Reshaping a nanobody interface against a Clostridium baratii helix-turn-helix protein

The target, a sigma factor-like DNA-binding protein from Clostridium baratii, has this sequence: MDKDLLKKTEELLKNYNILLAEIKYLDDESELKEKKNLKLKLDIAIDSLEKNDRKVMKLRYLSDKKSTWKEISKEVNLSESCCRQTVKNRALKHICNIIYEKSFKFTS

The starting nanobody has this sequence: EVQLVESGGGLVQAGGSLRLSCVASGITISSNAMAWYRQPPGNERDWVATIILDITIIADSVKGRFTVSRDNAKNTLYLQMNSLEPEDTATYYCWDYQNKIWGQGTLVTVSS

Predicted starting complex, target first:
Amino acid sequence: MDKDLLKKTEELLKNYNILLAEIKYLDDESELKEKKNLKLKLDIAIDSLEKNDRKVMKLRYLSDKKSTWKEISKEVNLSESCCRQTVKNRALKHICNIIYEKSFKFTS
Amino acid sequence: EVQLVESGGGLVQAGGSLRLSCVASGITISSNAMAWYRQPPGNERDWVATIILDITIIADSVKGRFTVSRDNAKNTLYLQMNSLEPEDTATYYCWDYQNKIWGQGTLVTVSS
Repeated sequence: MDKDLLKKTEELLKNYNILLAEIKYLDDESELKEKKNLKLKLDIAIDSLEKNDRKVMKLRYLSDKKSTWKEISKEVNLSESCCRQTVKNRALKHICNIIYEKSFKFTS
Repeated sequence: EVQLVESGGGLVQAGGSLRLSCVASGITISSNAMAWYRQPPGNERDWVATIILDITIIADSVKGRFTVSRDNAKNTLYLQMNSLEPEDTATYYCWDYQNKIWGQGTLVTVSS
């Protein structure tokens, strides 16, 4: 697993709400298509996470009010370090594999 | 008119098999990300499987029992369900991620 890709994957998640805003306001058809394809890949990757991993990642990265690891720990009944390390790393690898899968070439 | 129409649901005994179909009209689904969701009685819709091109992703709860596929010539998405359990009882929906359209659903009931 390329560690630069894992870091880039986490940055994409951190910037998910910016991506939503870009899709709403971009006029350039080519750039808009690219941003919509990225959102599609992220949404598919997140949907396909294991249920508890998905809940952790949605709370941490995708909600409007992003949860702290302490709050997430209470919500999923796991230790804070388990959420921050084990769940996060496993989920990022899963998402990274989906995002950078070469055969995932979307037409629109 | 753009539609997704599911079929193939019904009553089946535990351990049995069903194949669901989702026929698209008014749109072409061959290059779209397509998914199956299910809604158990009294519960929220829950993701089951996604297919895009030749890549499939299956929910852990049904992995090894369910398979998703697509016939581009028939513009049809399939869900093959084997080793059915009562917990699989739900209305099954197909979803097109790009066009953001749901089918009407097909009911699967698994009796013990």

The site centres on a target helix bearing Leu40, Ile44, Asp47 and Ser48, together with a loop bearing Ser103 and Phe104. The nanobody meets it with all three complementarity-determining regions (CDRs) and with framework residues Tyr37 and Trp47. Residues are numbered sequentially along each chain, not by an antibody scheme. All structures and binding effects here are computed and would need confirming by experiment. Each design makes one replacement in the parent sequence, the best found up to that point.

The first design is Y97I. In the nanobody's CDR3, Tyr97 rests against the target's Leu40 and Ile44 and hydrogen bonds to Asp47. Predicted binding drops sharply. The variant finds no reliable placement, probably because isoleucine offers neither the broad ring nor the hydroxyl of tyrosine.

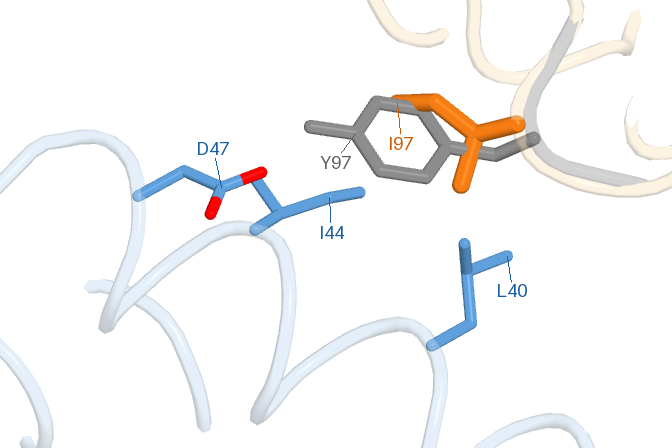
Y97I is overlaid on the parent pose near Leu40, Ile44 and Asp47, with the old side chain gray, the new one orange and target residues blue. Here and below, any dashes link polar atoms that lie close in one sampled model; only those that persist from model to model count as bonds in the text.

The replacement A33D alters a CDR1 alanine that lies against the target's Leu40. The result is a large loss in predicted affinity. No dependable pose emerges, but a larger, charged side chain is likely to be costly in close, nonpolar surroundings.

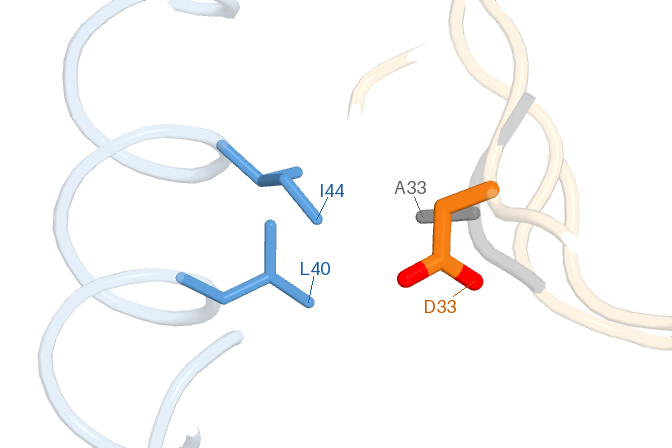
A33D is shown with the target's Leu40 and Ile44.

In CDR2, T50K replaces a threonine that contacts the target's Ile44. This design is predicted to perform far worse than the parent sequence. Its position on the target is uncertain. Although the target has acidic residues nearby, lysine may be too long and too highly charged for a space against isoleucine.

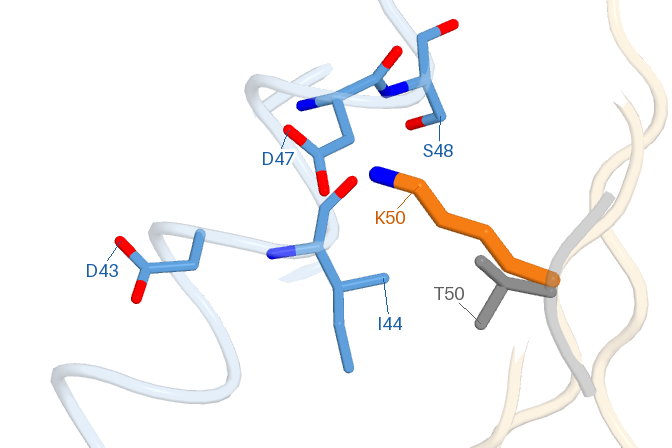
T50K is overlaid on the parent pose near Asp43, Ile44, Asp47 and Ser48.

Also in CDR2, I57L changes a residue that only grazes the target's Ile44, Ser48, Ile98 and Phe104. The modelled complex binds more tightly than that of the parent sequence. Leu57 settles against Ser48 and Ile98. Leucine branches farther from the backbone than isoleucine, which may place the same nonpolar bulk closer to the target. I57L joins the parent sequence.

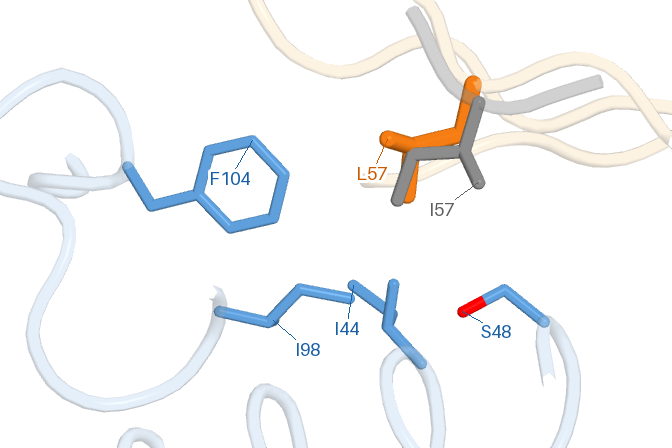
I57L is shown with the target's Ile44, Ser48, Ile98 and Phe104.

Y97F removes the hydroxyl from Tyr97, which now contacts the target's Leu40, Asp43 and Ile44 and still hydrogen bonds to Asp47. The interface is predicted to bind much worse, and no trustworthy pose results. Since the ring is retained, the comparison points to the hydroxyl and its bond with Asp47 as a key part of the interface.

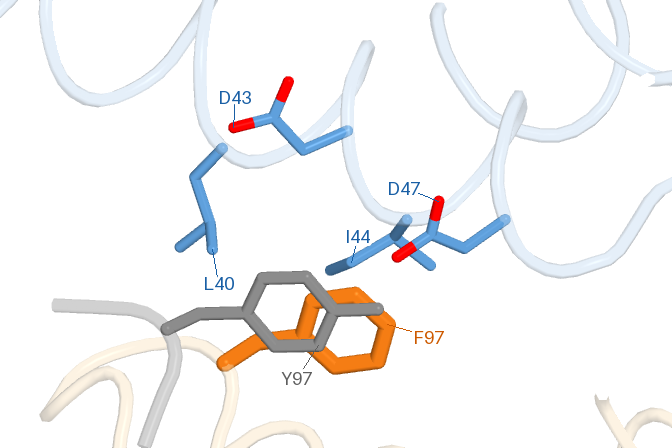
Y97F is shown with the target's Leu40, Asp43, Ile44 and Asp47.

K100Y replaces a CDR3 lysine whose positive charge lies close to that of the target's Lys39. Computed binding holds about steady. Tyr100 hydrogen bonds to Lys39, while the nanobody's Thr50 gains contact with Ile44 and its Ile55 loses contact with Ser103. Exchanging the repulsion for a neutral hydrogen bond seems insufficient for a net gain, and Lys100 stays.

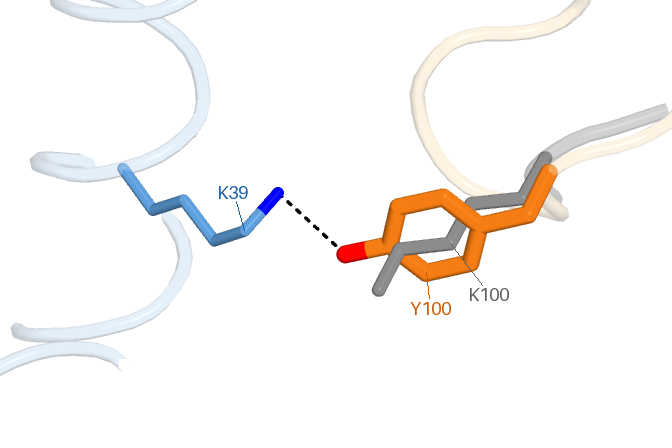
K100Y is shown with the target's Lys39.

L53I alters a CDR2 leucine that brushes the target's Lys105. Predicted affinity is essentially unchanged. Ile53 touches Lys105 just as lightly, suggesting that branching matters little here. The parent sequence keeps Leu53.

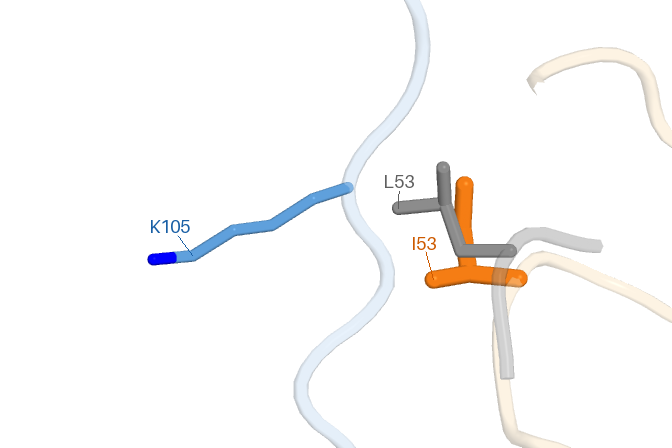
L53I is shown with the target's Lys105.

L57K puts lysine in place of the leucine that sits against the target's Ser48 and Ile98. The design is predicted to fare far worse than the parent sequence and cannot be placed reliably. The surrounding patch is mostly nonpolar and probably offers little compensation for burying a charge.

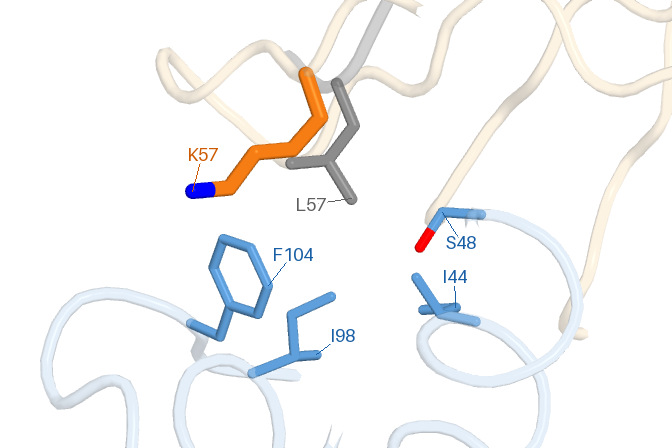
L57K is shown with the target's Ile44, Ser48, Ile98 and Phe104.

L57F exchanges the same leucine, with its contacts to Ser48 and Ile98, for an aromatic residue. The modelled complex binds about as tightly as before. Phe57 keeps both contacts and also reaches the target's Ile44 and Phe104. The nanobody's Ala33 and Thr50 gain contact with Ile44, while Ile55 parts from Ser103. The patch appears to accept a larger hydrophobic group, but the added contacts bring no clear benefit, so Leu57 remains.

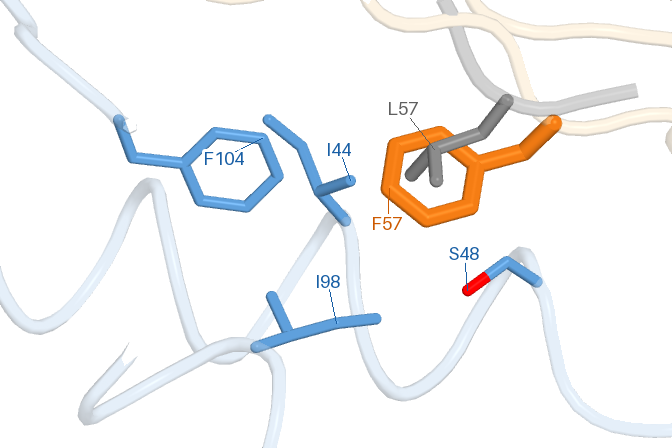
L57F is shown with the target's Ile44, Ser48, Ile98 and Phe104.

L57A shortens the side chain facing Ser48 and Ile98 to a methyl group. The interface is expected to bind much worse, and the pose is left unresolved. Alanine is presumably too short to fill the space, so this position seems to need bulk as well as nonpolar character.

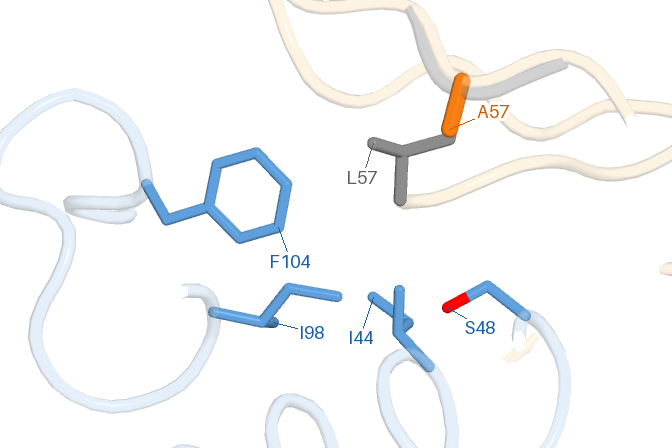
L57A is overlaid on the parent pose near Ile44, Ser48, Ile98 and Phe104.

K100E reverses the charge of the lysine beside the target's Lys39. Predicted binding rises. Glu100 forms a salt bridge with Lys39, although it also lies near the like-charged Asp43. Elsewhere, the nanobody's Asp46 comes against Lys51, while Ile52 and Ile55 lose their contacts with Phe104 and Ser103, respectively. Turning repulsion into attraction probably outweighs these costs. K100E is carried forward alongside I57L.

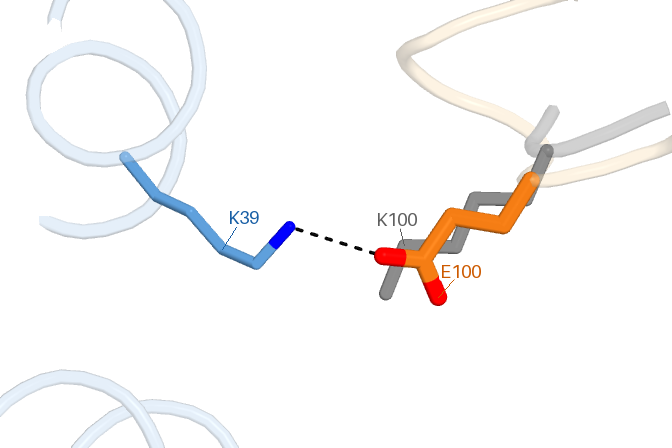
K100E is shown with the target's Lys39.

E100Q substitutes an amide for the carboxylate that pairs with the target's Lys39 and lies near Asp43. The variant shows a loss in computed affinity. Gln100 makes only glancing contact with Lys39. Glutamine is nearly the same shape as glutamate, so the benefit of Glu100 most likely comes from its charge, and Glu100 is retained.

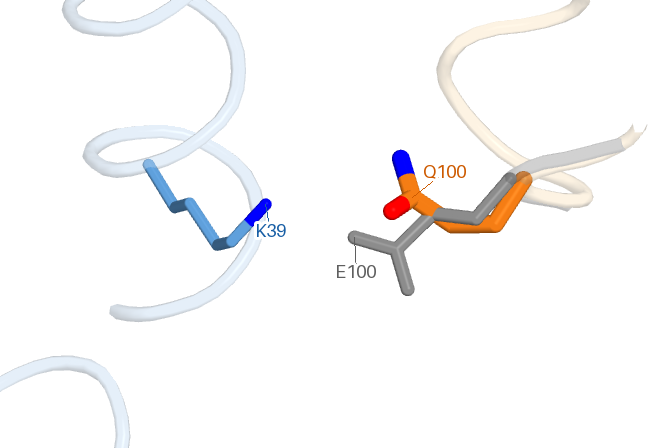
E100Q is shown with the target's Lys39.

A33G removes the methyl group of Ala33, which in the current parent sequence only skims the target's Leu40 and Ile44. The design is predicted to perform better than its parent. Gly33 remains in slight contact with Leu40, and the nanobody's Ile52 now presses against that leucine. The vacated space, or the greater backbone freedom of glycine, may let neighbouring residues fit more closely. A33G enters the parent sequence.

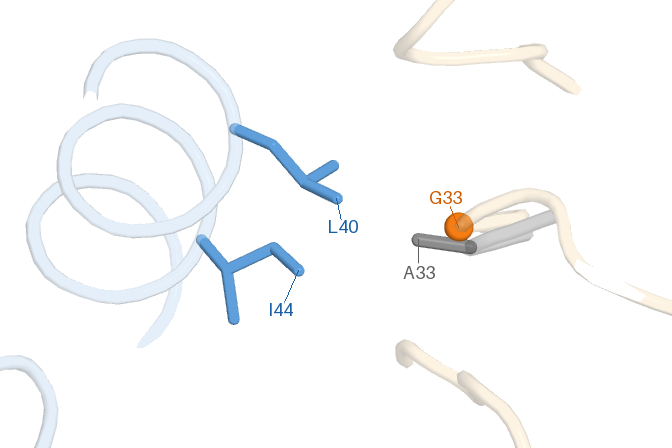
A33G is shown with the target's Leu40 and Ile44.

G33Y places a large ring where glycine lightly touches the target's Leu40. The modelled complex binds far less tightly. Tyr33 contacts Leu40, Ile44 and Phe106 and hydrogen bonds to the backbone of Lys105 and Phe106, but the nanobody's Ile52 loses Leu40 and its Leu53 loses Phe106. The ring may be displacing CDR2 from a better fit, which shows why new contacts must be weighed against those they cost. Gly33 stays.

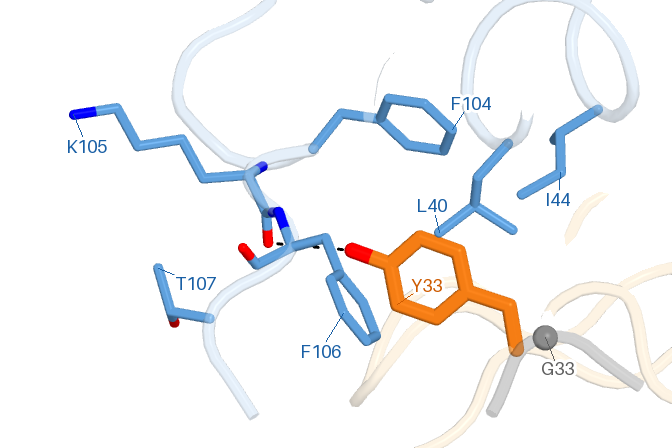
G33Y is shown with the target's Leu40, Ile44, Phe104, Lys105, Phe106 and Thr107.

Y97N replaces the tyrosine that lies along the target's Leu40, Asp43, Ile44 and Asp47 and hydrogen bonds to Asp47. Predicted binding falls steeply, and the variant has no credible placement. Asparagine can donate a hydrogen bond, but it probably lacks the reach to Asp47 and cannot cover the nonpolar residues as a ring does.

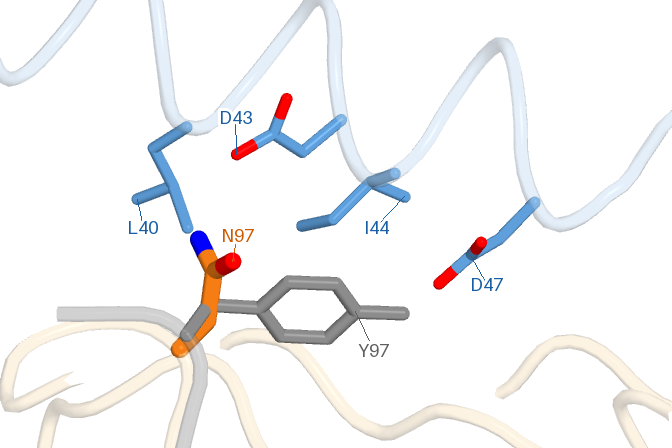
Y97N is overlaid on the parent pose near Leu40, Asp43, Ile44 and Asp47.

Y97W puts a larger aromatic group in place of that tyrosine, with the same helix contacts and bond to Asp47 at stake. The outcome is a large loss in predicted affinity, again without a dependable pose. Tryptophan has both a ring and a hydrogen bond donor, but its extra width and differently placed donor probably do not match the site. Tyr97 is kept.

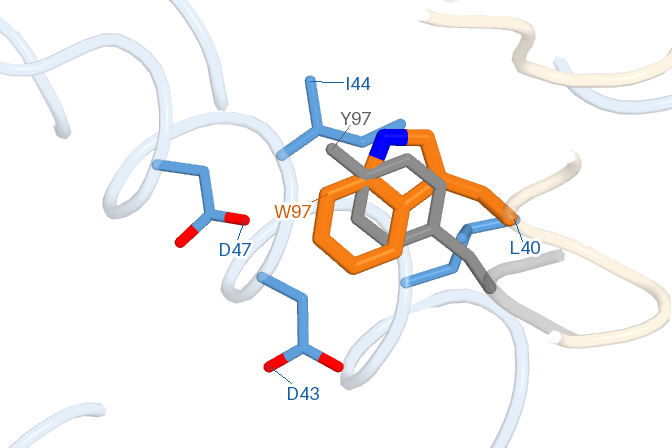
Y97W is shown with the target's Leu40, Asp43, Ile44 and Asp47.

The best design overall combines A33G, I57L and K100E. It is predicted to bind far better than the starting nanobody, and its interface is modelled with confidence.

Its sequence is: EVQLVESGGGLVQAGGSLRLSCVASGITISSNGMAWYRQPPGNERDWVATIILDITLIADSVKGRFTVSRDNAKNTLYLQMNSLEPEDTATYYCWDYQNEIWGQGTLVTVSS

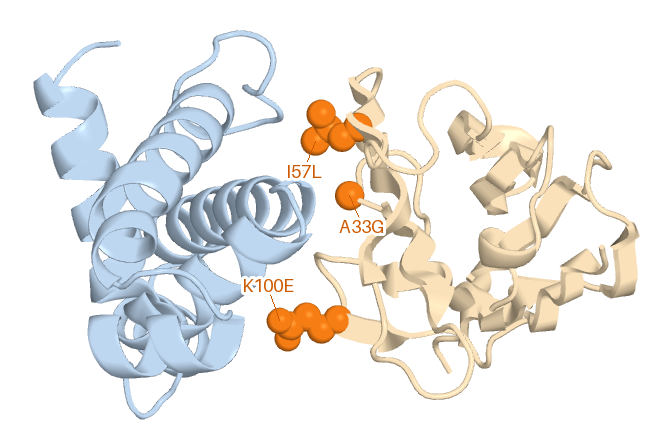
The whole final complex is shown with the target pale blue, the nanobody pale orange and the positions changed from the start as orange spheres.

For this target, the predictions favor a binder that covers Leu40 and Ile44 while donating hydrogen bonds to Asp47. Nanobody Tyr97 does both, and isoleucine, phenylalanine, asparagine and tryptophan are all predicted to be poor substitutes. Framework Tyr37 also bonds to Asp47, Trp47 lies against Asp47 and Ser48, and Gln98 contacts Leu40, although these positions are not varied here.

In CDR2, the predictions favor a substantial hydrophobic side chain at position 57, with leucine or phenylalanine facing the target's Ser48 and Phe104. Beside it, the nanobody's Thr50 meets Ile44, Ile52 spans Leu40, Ile44 and Phe106, and Leu53 and Ile55 cover the target's phenylalanine-bearing loop. Position 33 does best as glycine, apparently leaving room for this arrangement. At the edges, acidic residues complement the target's basic ones: Glu100 pairs with Lys39, where neutral residues offer less, and framework Asp46 pairs with Arg54. The choices to avoid, by these predictions, are lysine at 50 or 57, a very small residue at 57, charge or bulk at 33, and loss of the tyrosine at 97.